Biochemist: The target is an ATP-binding cassette domain-containing protein from Bacillus methanolicus, possibly just one domain of it. The site spans several strands, helices and loops.

Its sequence is: MYKYMSGMKNLIHFARMSKKEFTLEQIYDVVKKVNLESSIHKKVKTYSLGMRQRLGIAQAILHNPSLLILDEPTNGLDPKGILELRSYLKSLKNEGKSIIISSHLLSEMQLICDRAAIIEEGKLVDVISLKDKKFSSQKEFDVSNSHDAARILRNNSYNVEIISKSKIRVSTMKEEIPIIIDILIRNNIKVYYIKESEVLLENHFLNLTKAEGQ

The starting 66-residue minibinder is: MKVYNATVEVNGKEYPVGMPLREDLTEEEVEEIAVKAVKSLLPDEPVSVKFKLISSSDIDYSRLKQ

Co-folded model of the target and the binder:
Amino acid sequence: MYKYMSGMKNLIHFARMSKKEFTLEQIYDVVKKVNLESSIHKKVKTYSLGMRQRLGIAQAILHNPSLLILDEPTNGLDPKGILELRSYLKSLKNEGKSIIISSHLLSEMQLICDRAAIIEEGKLVDVISLKDKKFSSQKEFDVSNSHDAARILRNNSYNVEIISKSKIRVSTMKEEIPIIIDILIRNNIKVYYIKESEVLLENHFLNLTKAEGQ
Amino acid sequence: MKVYNATVEVNGKEYPVGMPLREDLTEEEVEEIAVKAVKSLLPDEPVSVKFKLISSSDIDYSRLKQ
Repeated sequence: MYKYMSGMKNLIHFARMSKKEFTLEQIYDVVKKVNLESSIHKKVKTYSLGMRQRLGIAQAILHNPSLLILDEPTNGLDPKGILELRSYLKSLKNEGKSIIISSHLLSEMQLICDRAAIIEEGKLVDVISLKDKKFSSQKEFDVSNSHDAARILRNNSYNVEIISKSKIRVSTMKEEIPIIIDILIRNNIKVYYIKESEVLLENHFLNLTKAEGQ
Repeated sequence: MKVYNATVEVNGKEYPVGMPLREDLTEEEVEEIAVKAVKSLLPDEPVSVKFKLISSSDIDYSRLKQ
């Protein structure tokens, strides 16, 4: 993508390089799908890394693929960019698209994916469900507004229980805590205290992959 | 980022695939990524997987005159 061109001009340029013709309506439909409507006419040099990645995904979906394959899609993103991309990938799943990602972060896989494939020396070793709570623990957050906090976090795919008017419980891994704090602060929700629950979950991945030394 | 548009044929049925990936990949590496990904979706099938690259485009600003 060309940084001194707008996102829209980039998409039109790459659409013209394709052997298939695309109408402006089709391109705008894709822009809407990647949630770049407000920024698409701005120069790409002003885009965050997450906005540039969504523009790249928009270019990929111009041809209406049924399967999208992403390699380390959140690598190098700040918390806001990570959440925006996760939200978009969830919306594609809801449209019936199949999405495969590679990631070295268990917490990311758990929030985006339904299953993980363990591959060793090019061979499938196992396929595990990521909906199992074995990989996370409960974190309690004392917040200024538990109802709003829960709504915001659930909209970002976190598993949240409201405990009281000022306390929520989030089932997640510690790597997600900085992201959770960022989104709450950006939505004017104060975080006063964080407590980890005494319940520890076994590391299922370590039991399956300890021969890899990771 | 480089965007690869391809098809993957699985047991005679074609699926259009979009792959916004790292730009430092060879075509052979892109094929390997796609084949492995498709096989992970179908772990119990004896699958014939064919990959056909339709187009690719370079999104890396450092290699293009703007």

What kind of evidence are we discussing?

Structural biologist: Every structure and binding effect here is predicted, and nothing is measured. Each round is compared with the parent sequence, the best design so far.

Biochemist: What does Gly18→Glu/Leu41→Ala do to the binder?

Structural biologist: Predicted affinity is lower. The swaps add a charged side chain to strand 2 and trim a hydrophobic one in the helix. Neither design has a reliable placement on the target, so contacts cannot tell us which swap matters.

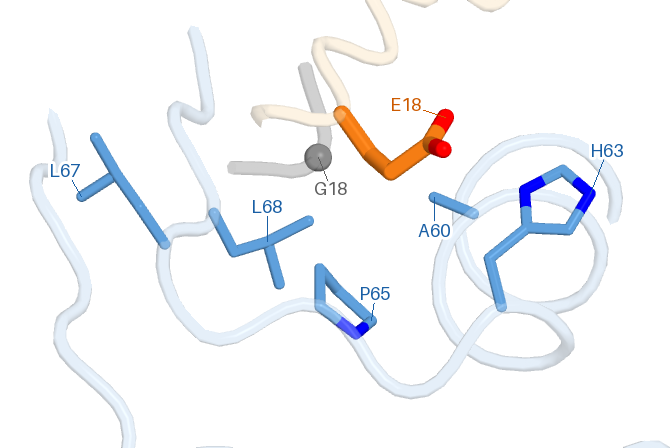
Gly18→Glu near target Ala60, His63 and Leu67, with the old side chain gray, the new one orange and target residues blue. Throughout, dashed lines are the polar contacts of just the one model drawn; a bond that most other predictions lack is treated as absent in the text.

Biochemist: And Pro16→Glu/Asp58→Ser?

Structural biologist: It ranks about the same. Strand 2 gains a negative charge and strand 3 loses one, while the binder's position stays uncertain.

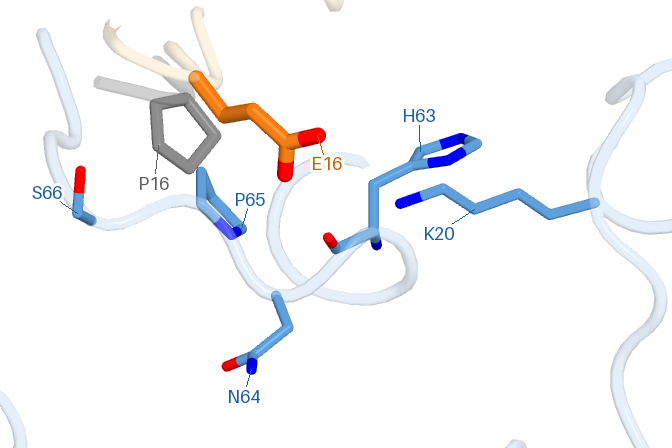
Pro16→Glu with target Asn64, Pro65 and Ser66.

Biochemist: What about Tyr61→Trp?

Structural biologist: Predicted affinity is essentially unchanged. A larger aromatic ring in this loop does not give the binder a definite place to sit.

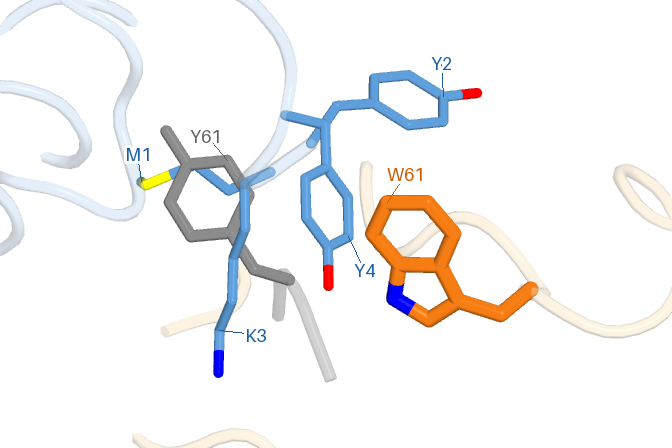
Tyr61→Trp near target Tyr2, Lys3 and Tyr4, with the old binder overlaid on the new pose.

Biochemist: How does Ser57→Thr fare?

Structural biologist: It ranks level with the parent sequence. Threonine keeps the hydroxyl on strand 3 and adds a methyl group, but the interface remains undefined.

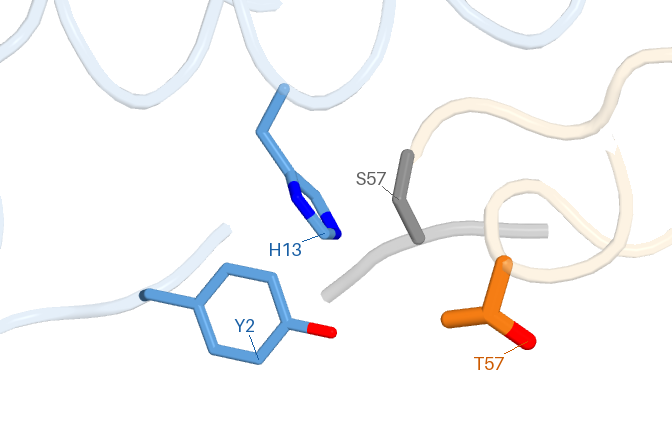
Ser57→Thr near target Tyr2 and His13, with the old binder overlaid on the new pose.

Biochemist: And Lys36→Gly, in the helix?

Structural biologist: Little changes in predicted binding. A long, positive side chain gives way to a residue that helices tolerate poorly, with no trustworthy contacts either way.

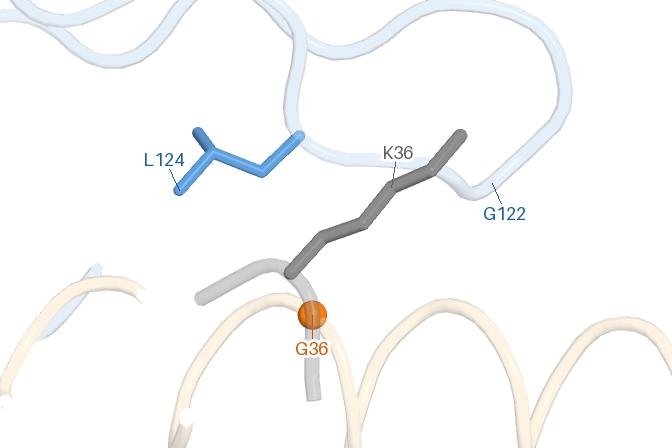
Lys36→Gly with target Gly122 and Leu124.

Biochemist: What happens with Ala37→Ser/Ser40→Thr?

Structural biologist: The design ranks about the same. It does acquire a defined placement, with the binder's helix setting Ser37 against target Ile69 and Ile100, and Thr40 against target Ala117. Those contacts bring no clear advantage, so the swaps are not kept.

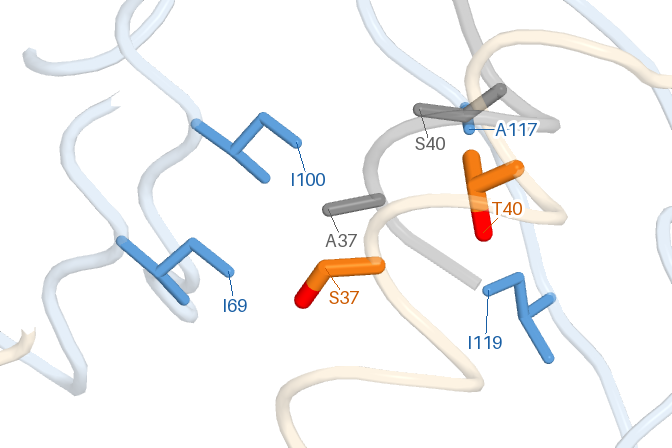
Ala37→Ser/Ser40→Thr with target Ile69, Ile100, Ala117 and Ile119.

Biochemist: What about Ile59→Glu?

Structural biologist: Predicted affinity holds steady. This loop position goes from hydrophobic to acidic, and neither version docks convincingly.

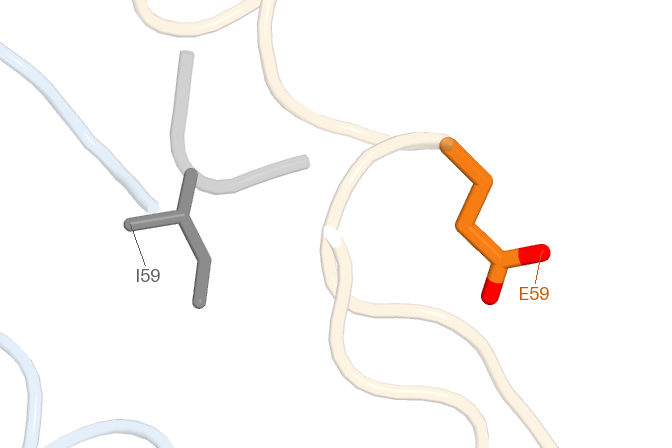
Ile59→Glu, with no target residue near enough to draw.

Biochemist: And Gly18→Tyr/Tyr61→Ser?

Structural biologist: The pair is predicted to impair binding. Strand 2 gains a ring and the loop loses one, with no dependable pose to explain the result. Both designs replacing Gly18 rank lower, hinting that a large side chain is unwelcome there, although each carries a second swap.

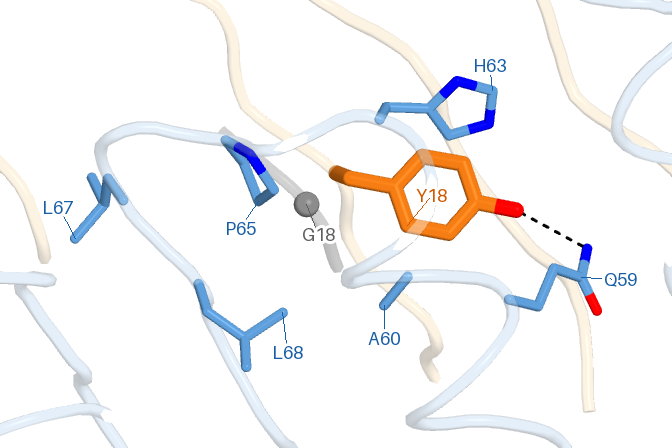
Gly18→Tyr with target Gln59, Ala60, His63 and Leu67.

Biochemist: How does Asp58→Leu do?

Structural biologist: It makes no appreciable difference to the ranking. Trading a charge on strand 3 for a hydrophobic group leaves the placement unresolved. The starting design is still the parent sequence.

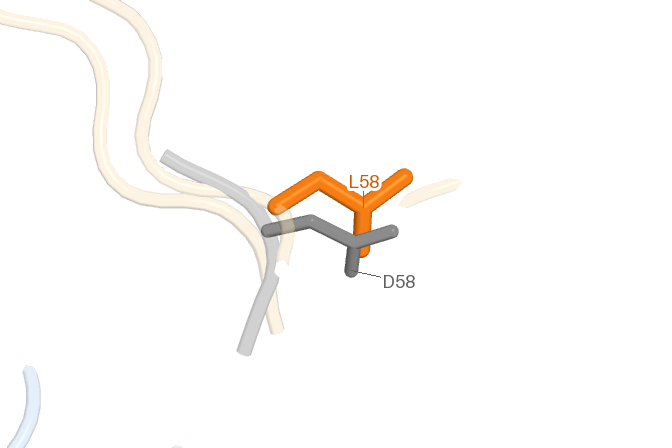
Asp58→Leu, with no target residue near enough to draw.

Biochemist: What about Ala37→Gly/Ser55→Ala?

Structural biologist: Predicted affinity is higher, and this becomes the parent sequence. The binder now has a defined position. On strand 3, its Ala55 rests against target Phe14, Met17 and Ser18, a largely nonpolar helical patch that plausibly suits a methyl group better than a hydroxyl. In the binder's helix, Gly37 only grazes target Leu67, Ile69 and Ile100, so losing its side chain may let the helix approach those strands. Neither swap can be credited alone.

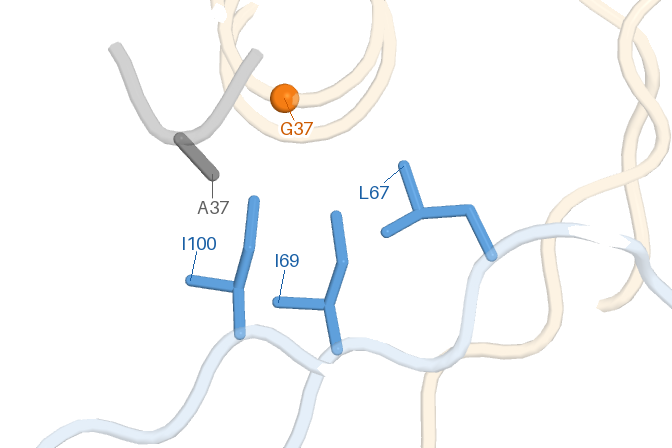
Ala37→Gly with target Leu67, Ile69 and Ile100.

Biochemist: And Met1→Asp/Asn5→Asp?

Structural biologist: That ranks far lower. In the parent sequence, binder Met1 lies against target Gln53 and Gly56. Binder Asn5, on strand 1, touches target Phe14, Ala60 and His63, and hydrogen-bonds to His63 and the backbone of Gln59. With two aspartates, the reliable placement disappears. Aspartate lacks asparagine's side-chain hydrogen-bond donor, and burying a charge is costly, so either swap could be responsible.

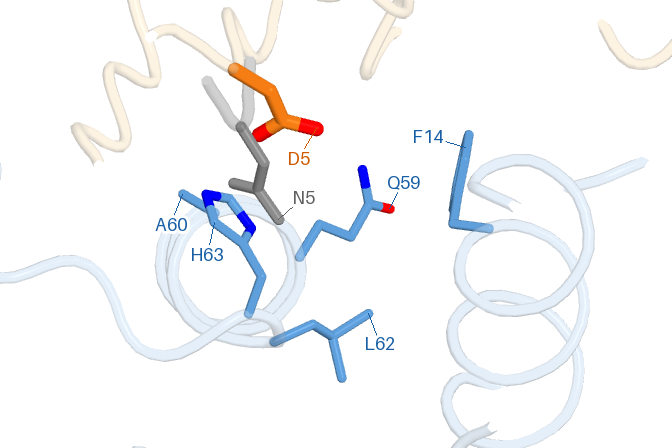
Asn5→Asp with target Phe14, Gln59, Ala60 and His63.

Biochemist: What does Pro20→Met do?

Structural biologist: It is predicted to improve binding greatly, and is carried forward. The proline on binder strand 2 sits against target Ala60 and Leu70. Methionine reaches target Ile57, and its backbone hydrogen-bonds with the backbones of target Ile69 and Asp71. Proline has no backbone NH to donate, so replacing it probably lets the two strands pair more fully, while the flexible side chain suits its hydrophobic neighbor.

Elsewhere, binder Met1 trades target Gly56 for Asp71, and the target's own Met1 gains a backbone hydrogen bond with binder Asp58 and contact with binder Ile59. Binder Asn5 loses target Ala60, and binder Ala55 loses target Ser18.

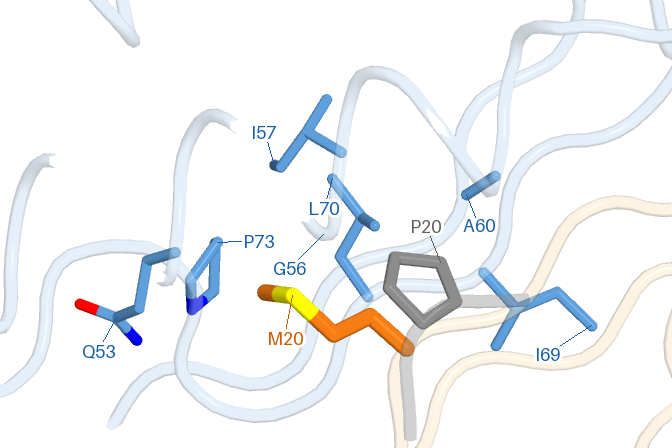
Pro20→Met with target Ile57, Ala60, Ile69 and Leu70.

Biochemist: How about Ile59→Leu?

Structural biologist: Predicted affinity is about the same, so the parent sequence stays. Isoleucine in this loop touches target Met1, Arg52 and Gly56, whereas leucine keeps only Gly56. The other two contacts seem to contribute little.

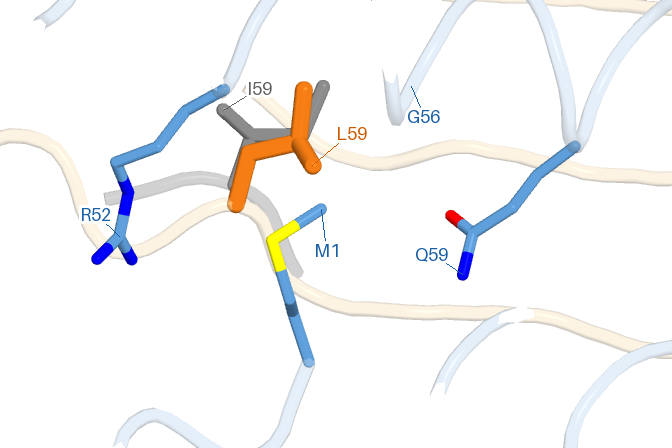
Ile59→Leu with target Met1, Arg52 and Gly56.

Biochemist: And Ile54→Asp/Ile59→Leu?

Structural biologist: This ranks higher and becomes the parent sequence. Binder Leu59 again keeps only target Gly56. On strand 3, Ile54 leans on target Ser18, while Asp54 merely brushes Met17 and Ser18. The binder's helix gains contacts: Lys36 touches target Leu124 and hydrogen-bonds to its backbone, and the backbone of Ser40 hydrogen-bonds to target Arg115.

Since Leu59 alone is neutral, the gain points to Asp54, at least alongside that leucine. A charge may suit a position at the interface's rim, but its own contacts do not explain the result.

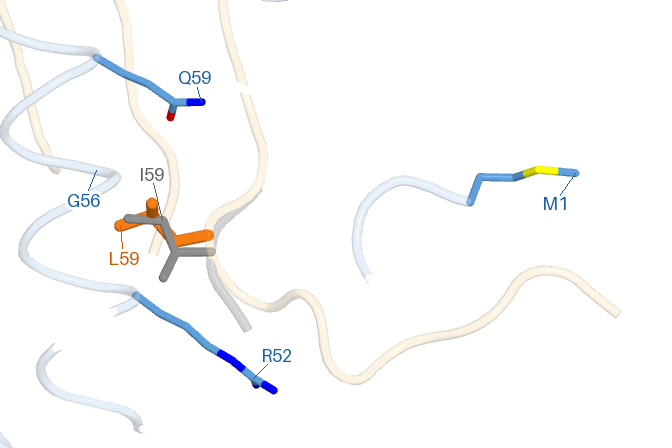
Ile59→Leu with target Met1, Arg52, Gly56 and Gln59.

Biochemist: What happens with Leu41→Met/Ser57→Met?

Structural biologist: The ranking hardly moves, and the pair is not kept. Like leucine, binder Met41 contacts target Leu67 and Ser98. Binder Met57 keeps serine's contact with target Phe14 and adds target Met1 and Tyr2, while binder Asp54 settles against target Ser18. However, the helix loses its links to target Leu124 and Arg115, so gains and losses may cancel.

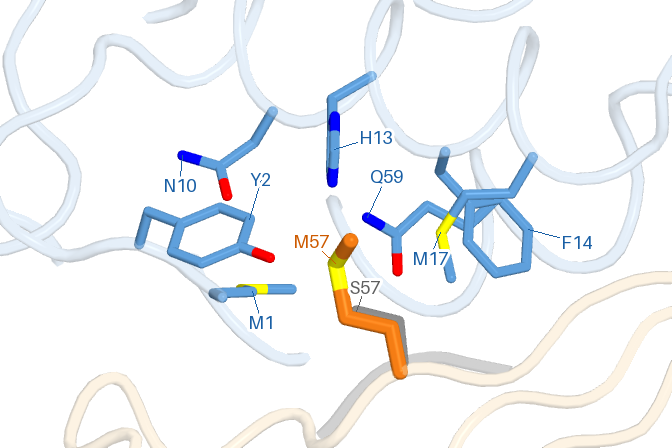
Ser57→Met with target Met1, Tyr2 and Phe14.

Biochemist: And Lys2→Arg/Ser57→Met?

Structural biologist: No real change in affinity is predicted, so the parent sequence stands. Neither lysine nor arginine at this strand 1 position makes a steady contact. Binder Met57 reaches target Met1 and His13 as well as Phe14, but binder Met20 loses target Pro73 and binder Lys36 loses target Leu124. Again, a longer side chain at 57 touches more without an evident benefit.

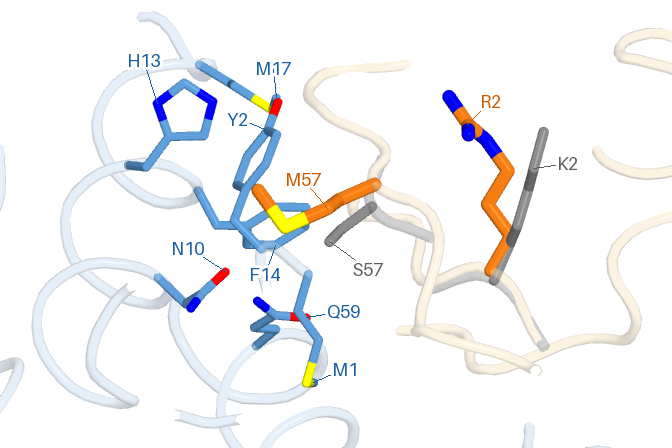
Lys2→Arg/Ser57→Met with target Met1, His13 and Phe14.

Biochemist: Which design is best overall?

Structural biologist: The one carrying Pro20→Met/Ala37→Gly/Ile54→Asp/Ser55→Ala/Ile59→Leu. It ranks far higher than the start, and its interface is confidently predicted.

Its sequence is: MKVYNATVEVNGKEYPVGMMLREDLTEEEVEEIAVKGVKSLLPDEPVSVKFKLDASSDLDYSRLKQ

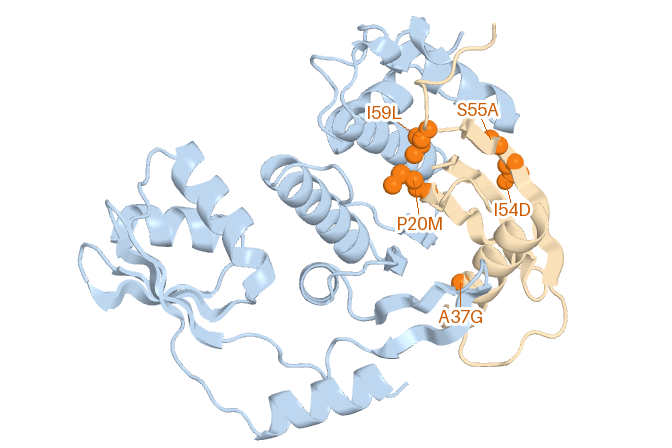
The whole final complex, with the target pale blue, the binder pale orange and side chains that differ from the start as orange spheres.

Biochemist: So what does this target want from a binder?

Structural biologist: The predictions favor a strand that pairs with the target's own. Binder Pro16, Gly18 and Met20 make backbone hydrogen bonds along target Ser66, Leu67, Ile69 and Asp71. The clearest preference is at position 20, apparently for a hydrophobic residue with a free backbone NH. Nonpolar binder residues Val17, Met19, Ile33 and Leu41 cover target Leu67 and Ile69.

Against the target's helices, the favored design has a small, nonpolar Ala55 by target Phe14 and Met17, and a neutral Asn5 hydrogen-bonding to target Gln59 and His63. It also keeps binder position 37 tiny and 54 acidic. These preferences rest on paired swaps, so they are less certain.

The predictions argue against proline at binder position 20 and, more tentatively, large side chains at 18 or aspartates at 1 and 5 together. Extra bulk at 57 offers no predicted gain in either pairing.